# Designing a minibinder against a bacterial DUF433 domain-containing protein

The target is a bacterial DUF433 domain-containing protein: MVPVISEHIEVTQGICGGKPRIAGHRITVQNVVIWHERLGMSPDEIVSQYPGITLADVYAALAYYHDNLEEIRTAIRKDEDFIKQMQRQTNSKLQQKIGNQDVEDNSLSS

The starting design is a helical minibinder of 73 residues: SEEEERIERVAEEAAERFDEELAIFEALGDPELYDYARSALLAHYILKAADLGGKSAALLFQEKKRSHYESPQ

This is the structural model for those sequences.
Amino acid sequence: MVPVISEHIEVTQGICGGKPRIAGHRITVQNVVIWHERLGMSPDEIVSQYPGITLADVYAALAYYHDNLEEIRTAIRKDEDFIKQMQRQTNSKLQQKIGNQDVEDNSLSS
Amino acid sequence: SEEEERIERVAEEAAERFDEELAIFEALGDPELYDYARSALLAHYILKAADLGGKSAALLFQEKKRSHYESPQ
Repeated sequence: MVPVISEHIEVTQGICGGKPRIAGHRITVQNVVIWHERLGMSPDEIVSQYPGITLADVYAALAYYHDNLEEIRTAIRKDEDFIKQMQRQTNSKLQQKIGNQDVEDNSLSS
Repeated sequence: SEEEERIERVAEEAAERFDEELAIFEALGDPELYDYARSALLAHYILKAADLGGKSAALLFQEKKRSHYESPQ
């Protein structure tokens, strides 16, 4: 039996971090999930923003997500944590230069 | 309107921070890390734009960064 969705979603080492993506594009399954689930974009809205992809591509990405919920949710969390950690390290270096306990750069404590 | 200007400001700020942070990864000279960071930063800043300016700001950010989702020849 040949999986139907395999023509829309591909994984390639070294492209988009090896994340599942719409075939031929740099739009990942997790991009579509964030746009649809968190931003409330409909599949039609997503296609209107990226005319190079099709409605079938978008529905295939959402189907992949629902078959691989933990994988995609974990990837989203890991990316957010990676960026926040990098930003925190940059802010920590700035705070060290200004001096610890300086209230002027107080956004991290609130 | 004031609200439209605020929403545009939110999206512009997110796009500028995206560019600044991506440039840090570009300077490291590691193509795989750059590719990963670009994807992670897109997700981070579209959500931040949505948090600060709603769906409208997120859509404007996406428009400003659309080229990063395209697959050039």

All structures and outcomes here come from computation, not from binding measurements.

The binder's second helix runs through the middle of the site, touching target Arg26, Ile34, Leu39, Asp79, Phe82 and Ile83. Its first helix reaches target Phe82, Met86 and Gln87, while its third covers target Trp35, Met41, Glu45 and Tyr50. Each variant is compared with the baseline, the best design so far. Edited positions always belong to the binder.

Variant 1 is E21M/A40Y/Y69F. Glu21 hydrogen-bonds to target Gln87, Ala40 sits against target Asp79 and Ile83, and Tyr69 touches target Arg26, Ile27, Asn31, Trp35 and Tyr50. The combination is predicted to diminish binding sharply. Met21 loses the hydrogen bond, Phe69 loses Arg26 and Asn31, and Tyr40 meets target Glu80 instead of Asp79. Crowding at position 40 may contribute.

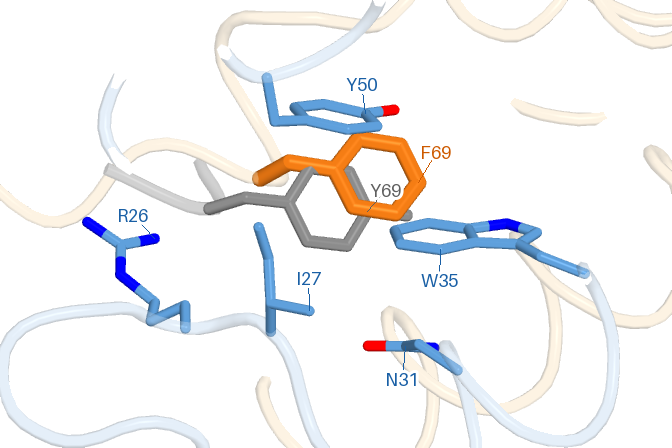
Y69F beside target Ile27, Trp35 and Tyr50, with the old side chain gray, the new one orange and target residues blue. Only one of the repeated predictions is pictured each time, with dashes for its possible hydrogen bonds; a bond that most other predictions lack is treated as absent in the text.

Variant 2 is Y36W/E70K. Tyr36 lies against target Lys19 and Phe82 and hydrogen-bonds to Asp79; Glu70 grazes target Arg26. This is expected to be a weaker binder. Trp36 keeps the hydrogen bond but trades Lys19 for target Gly17. The larger ring may fit less well, or Lys70 may be unwelcome near an arginine.

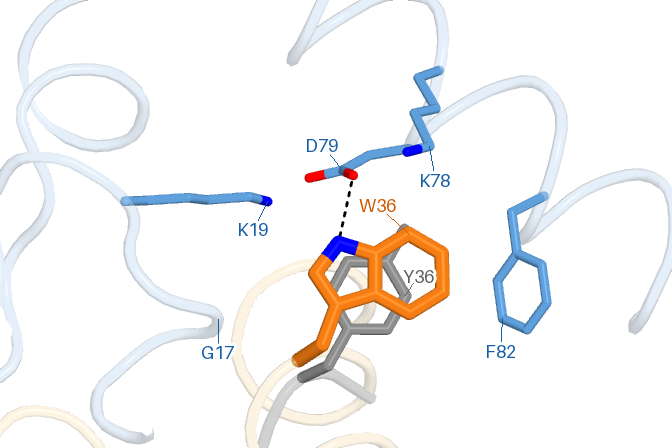
Y36W with target Gly17, Lys19, Asp79 and Phe82.

Variant 3 is K55E/S71R. Lys55 forms a salt bridge with target Glu45 and also contacts Gly40 and Met41, while Ser71 touches target His25. The pair is predicted to diminish binding. Arg71 makes only glancing contact, and Glu55 puts a negative charge beside Glu45, probably turning attraction into repulsion.

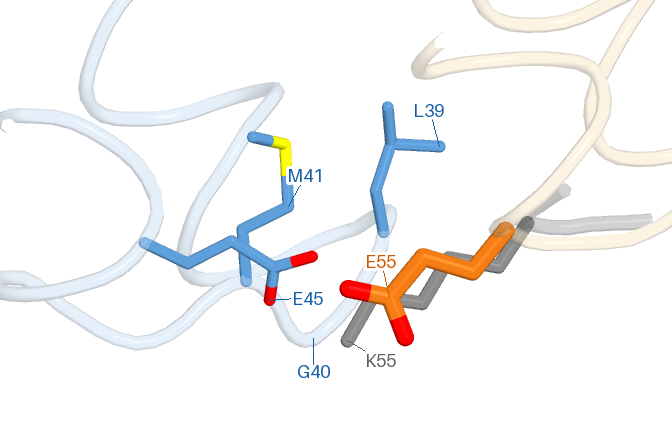
K55E with target Gly40, Met41 and Glu45.

Variant 4 is Y36V/L47F/E70R. Tyr36 bonds to target Asp79 and covers Phe82, Leu47 rests on target Ile34 and Arg38, and Glu70 skims target Arg26. A much weaker binder is expected. Phe47 and Arg70 keep the same neighbours, but Val36 loses the tyrosine's contacts, making the missing ring a likely cause.

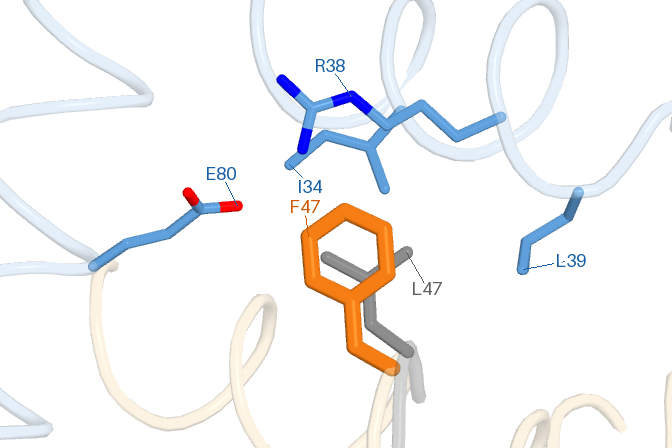
L47F with target Ile34 and Arg38.

Variant 5 is Q62M/Y69F. Gln62 touches target Trp35 and hydrogen-bonds to Tyr50, and Tyr69 lies against both. Predicted binding is essentially unchanged, so the baseline stays. Met62 gives up the hydrogen bond but reaches target Met41, and Phe69 keeps its aromatic neighbours. This suggests that Y69F alone does not explain variant 1.

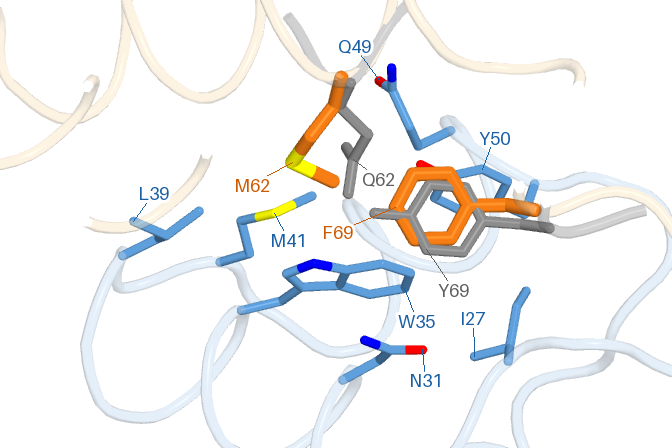
Q62M and Y69F with target Ile27, Trp35, Met41 and Tyr50.

Variant 6 is Y36H/H44S/S71Q. Tyr36 engages target Asp79 and Phe82, His44 touches target Ile83 and bonds to Gln87, and Ser71 meets target His25. The prediction hardly moves. His36 preserves both the Asp79 hydrogen bond and the Phe82 contact, and Gln71 shifts to target Gly24. Ser44 has no lasting partner, so His44 appears dispensable here.

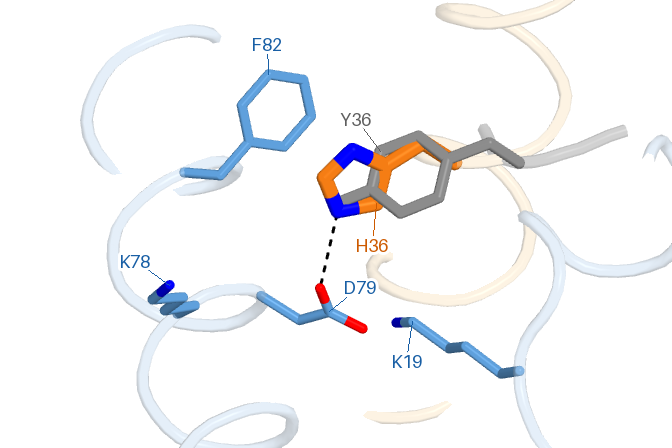
Y36H with target Asp79 and Phe82.

Variant 7 is A43M/I46T. Ala43 only just reaches target Ile34, and Ile46 rests on target Leu39. These edits are predicted to boost binding, and both enter the baseline. Met43 extends to target Ile34, Ile76, Asp79 and Glu80, whereas Thr46 makes only light contact. A flexible, nonpolar side chain filling unused space is the likely benefit, though neither edit is tested alone.

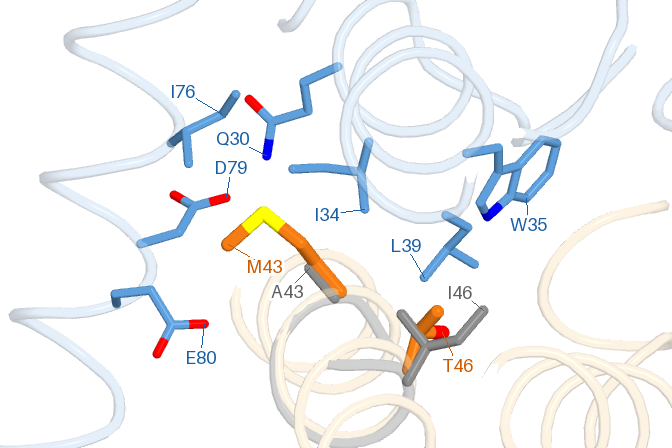
A43M and I46T with target Ile34, Leu39, Ile76, Asp79 and Glu80.

Variant 8 is S39D/Q62L/Y69E. Ser39 touches target Cys16, Gln62 touches target Trp35, and Tyr69 spans target Arg26, Ile27, Trp35 and Tyr50. Binding is expected to stay about level. Leu62 keeps Trp35, and Glu69 makes no stable contact. Asp39, although near target Asp79, gains a salt bridge to Lys19 and a hydrogen bond to Asn31, which may offset the lost ring.

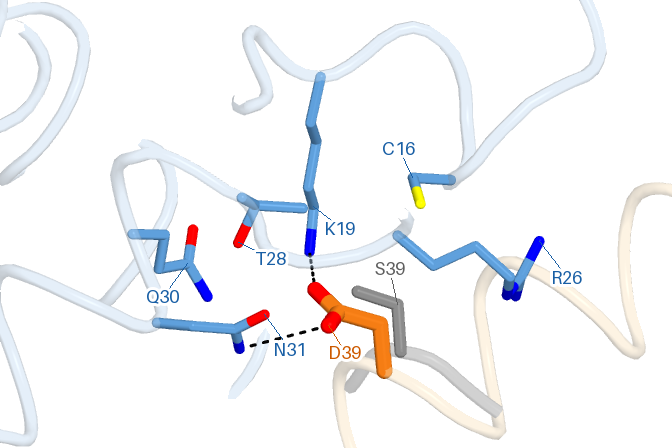
S39D with target Cys16, Lys19 and Asn31.

Variant 9 is D35T/Y69V. Asp35 bonds to the backbone of target Cys16 and Gly17 and pairs with Arg26; Tyr69 covers target Ile27, Trp35 and Tyr50. The result is expected to be a weaker binder. Thr35 loses its partners, Val69 keeps only Tyr50, and the binder shifts position. Since variant 8 tolerates losing Tyr69, the missing aspartate is the stronger suspect.

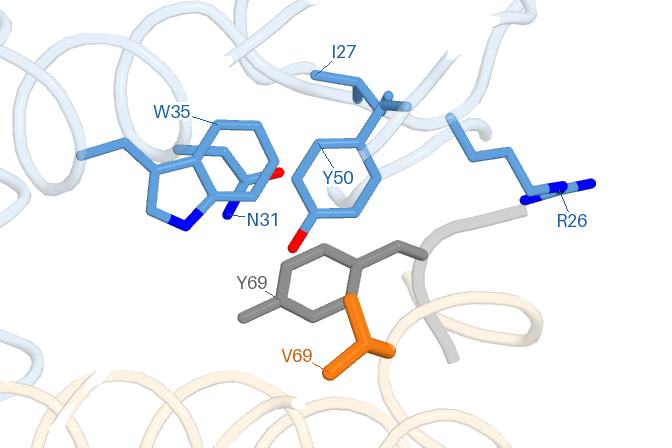
Y69V with target Ile27, Trp35 and Tyr50.

Variant 10 is A40Y/H44Y. Ala40 faces target Asp79 and Ile83, while His44 now bonds to target Glu80 and Gln87. Together the edits are predicted to diminish binding greatly. Tyr40 keeps its neighbours, but Tyr44 finds none, and binder Glu21 and Leu41 lose their contacts. The added bulk may push the helices apart.

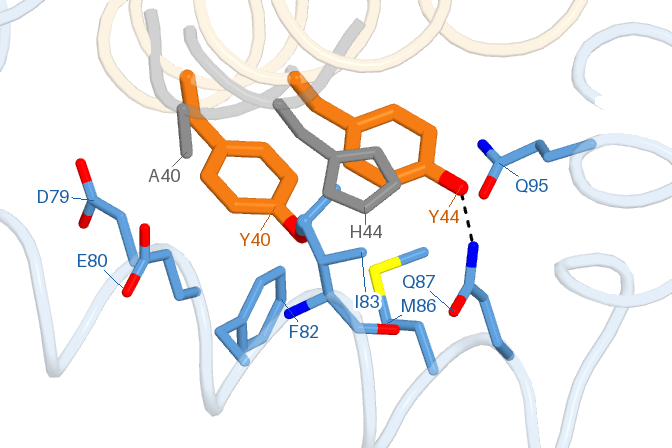
A40Y and H44Y with target Asp79, Glu80, Ile83 and Gln87.

Variant 11 is F25N/Y36F/A37I. Phe25 lies on target Phe82 and Met86, Tyr36 bonds to target Asp79, and Ala37 brushes target Phe82. Little change in binding is predicted. Asn25 largely withdraws, but Ile37 takes over the same nonpolar patch, perhaps compensating. Phe36 still touches Asp79 and Phe82, so the hydrogen bond seems optional in this setting.

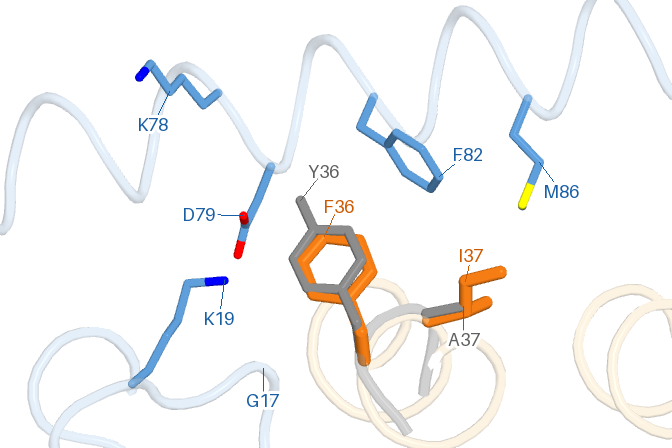
Y36F and A37I with target Asp79, Phe82 and Met86.

Variant 12 is A40E/K55D. Ala40 adjoins target Asp79 and Ile83, and Lys55 pairs with target Glu45. This is expected to be a far weaker binder. Glu40 brings a like charge close to Asp79, and Asp55 loses the salt bridge. Both edits plausibly clash with the target's acidic residues.

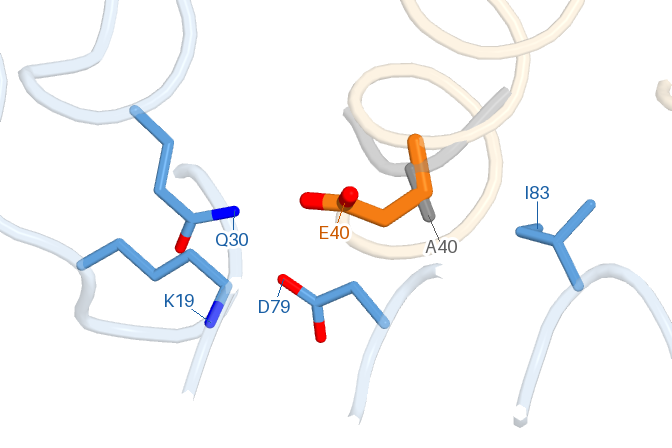
A40E with target Asp79 and Ile83.

Variant 13 is I24M/L41W. Ile24 touches target Thr90, and Leu41 touches target Ile83. Predicted binding remains similar. Trp41 spreads over target Phe82, Ile83 and Met86, while Met24 loosens its contact. Position 41 seems to have room for bulk, but the extra contact brings no net gain here.

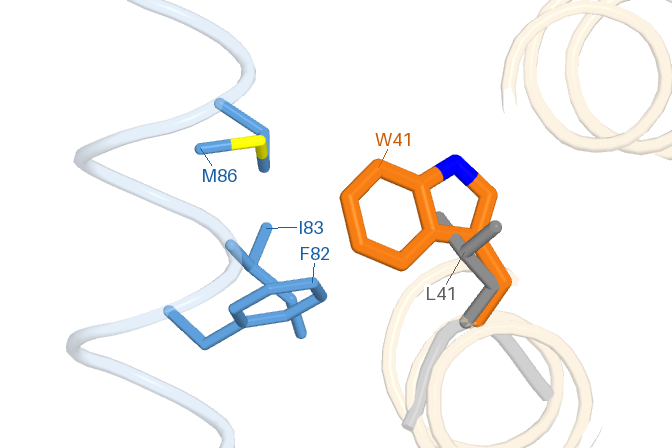
L41W with target Phe82, Ile83 and Met86.

Variant 14 is R38Y/A40I. Binder Arg38 lies against the like-charged target Arg26, and Ala40 against target Asp79 and Ile83. The edits are predicted to diminish binding substantially. Tyr38 removes the charge conflict but finds no partner. Ile40 keeps its neighbours, while binder Met43 loses target Ile76. Every enlargement of Ala40 has accompanied a large predicted loss, suggesting a tight space, although other edits are always present.

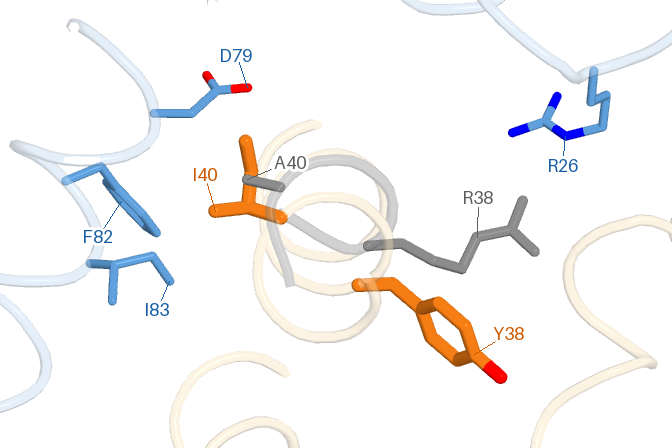
R38Y and A40I with target Arg26, Asp79 and Ile83.

Variant 15 is A50L/L59V/Q62L. Ala50 grazes target Leu39, Leu59 touches target Met41 and Gln49, and Gln62 rests on target Trp35. A stronger binder is expected, and all three edits join the baseline. Leu50 settles on target Arg38 and Leu39, Val59 draws back, and Leu62 keeps Trp35. Binder Thr46 also gains Leu39, and binder Glu63 bonds to Gln49. Better nonpolar coverage around Leu39 may be responsible.

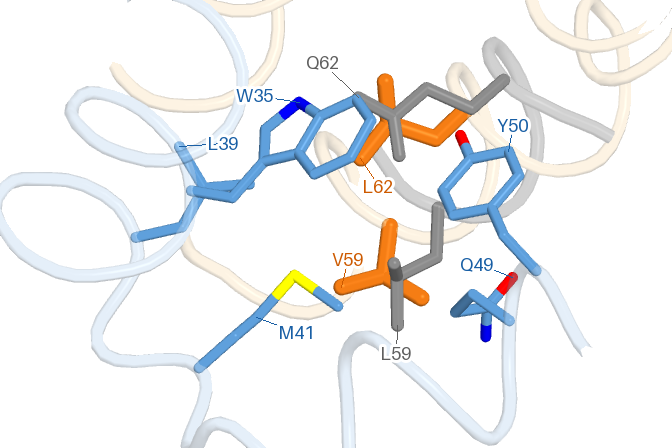
L59V and Q62L with target Trp35, Met41 and Gln49.

Variant 16 is S39D/K55R/L62M. Ser39 lightly touches target Cys16 and Arg26, Lys55 pairs with target Glu45, and Leu62 lies on target Trp35. No clear change in binding is predicted. Asp39 forms a salt bridge with Arg26, Arg55 preserves the one with Glu45, and Met62 adds target Met41 and Tyr50. The contacts do not explain why these additions bring no gain.

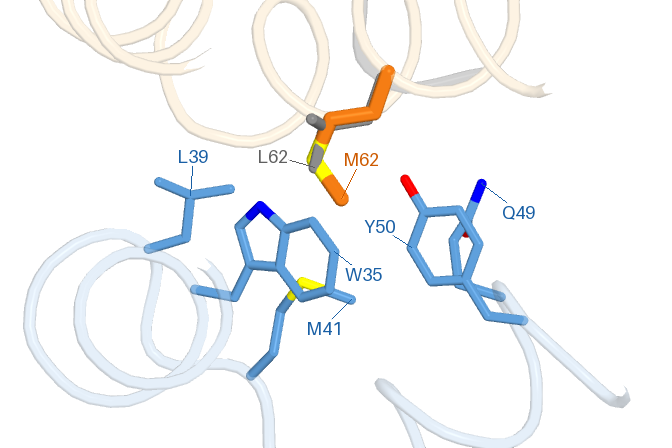
L62M with target Trp35, Met41 and Tyr50.

Variant 17 is Y36F/M43F/L50R. Tyr36 bonds to target Asp79, Met43 sits among target Ile34, Ile76, Asp79 and Glu80, and Leu50 covers target Arg38 and Leu39. This set is predicted to diminish binding. Phe36 loses Asp79, Phe43 keeps the same neighbours, and Arg50 trades packing on Arg38 for a hydrogen bond to its backbone. Since variant 11 tolerates Y36F, the rigid ring at 43 or the charge at 50 may matter more.

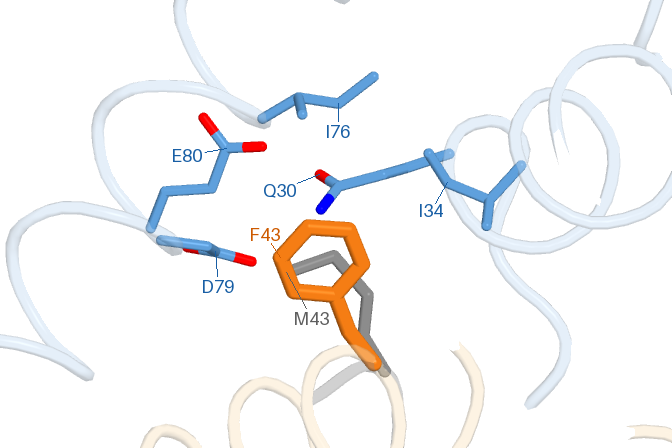
M43F with target Ile34, Ile76, Asp79 and Glu80.

Variant 18 is L47S/L62V. Leu47 rests on target Ile34 and Arg38, and Leu62 on target Trp35. The pair is expected to make a weaker binder. Val62 keeps Trp35 and adds target Tyr50, but the small, polar Ser47 scarcely reaches its neighbours. Lost nonpolar packing at 47 is the likely cost.

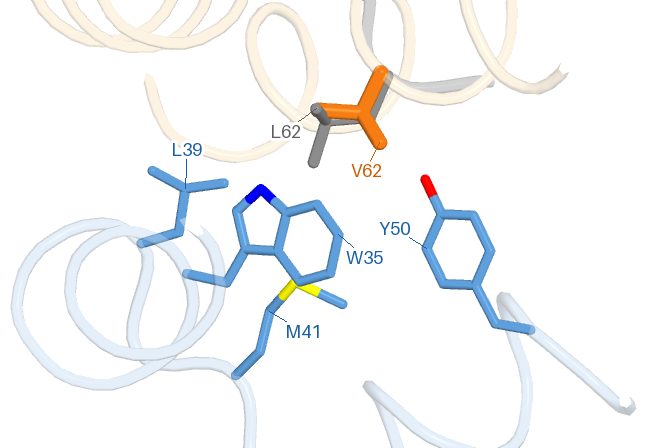
L62V with target Trp35 and Tyr50.

The best design overall is variant 15, which carries A43M/I46T/A50L/L59V/Q62L. It is predicted to bind much more strongly than the starting design, and its modelled interface is confident.

Its sequence is: SEEEERIERVAEEAAERFDEELAIFEALGDPELYDYARSALLMHYTLKALDLGGKSAAVLFLEKKRSHYESPQ

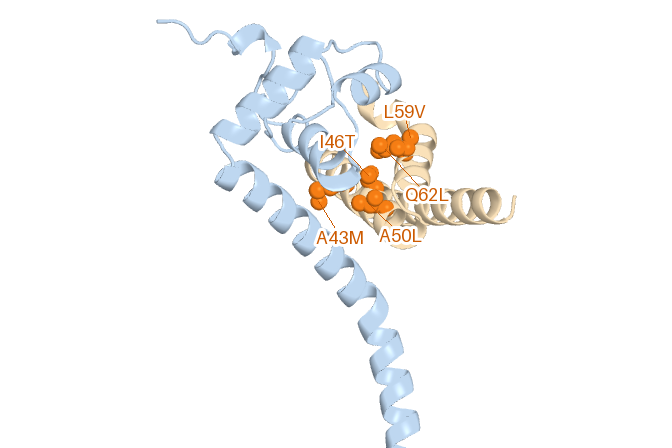
The final complex, with the target pale blue, the binder pale orange and the side chains that differ from the start as orange spheres.

The predictions favor a second helix that fits the target closely, though combined edits leave each preference an inference. Binder position 43 suits a flexible methionine reaching target Ile34 and Ile76, and positions 47 and 50 suit leucines against target Ile34, Arg38 and Leu39. Position 40 does best as alanine, and position 36 as tyrosine or a ring no larger, beside target Asp79 and Phe82. The favored charges are Asp35, facing target Arg26 and the Cys16–Gly17 backbone, and lysine or arginine at 55, facing target Glu45. Position 62 accepts glutamine, leucine or methionine against target Trp35.

The predictions argue against bulk or negative charge at 40, acidic residues at 55, small side chains at 36 or 47, and removing Asp35. They also show that more contacts alone need not make a better design.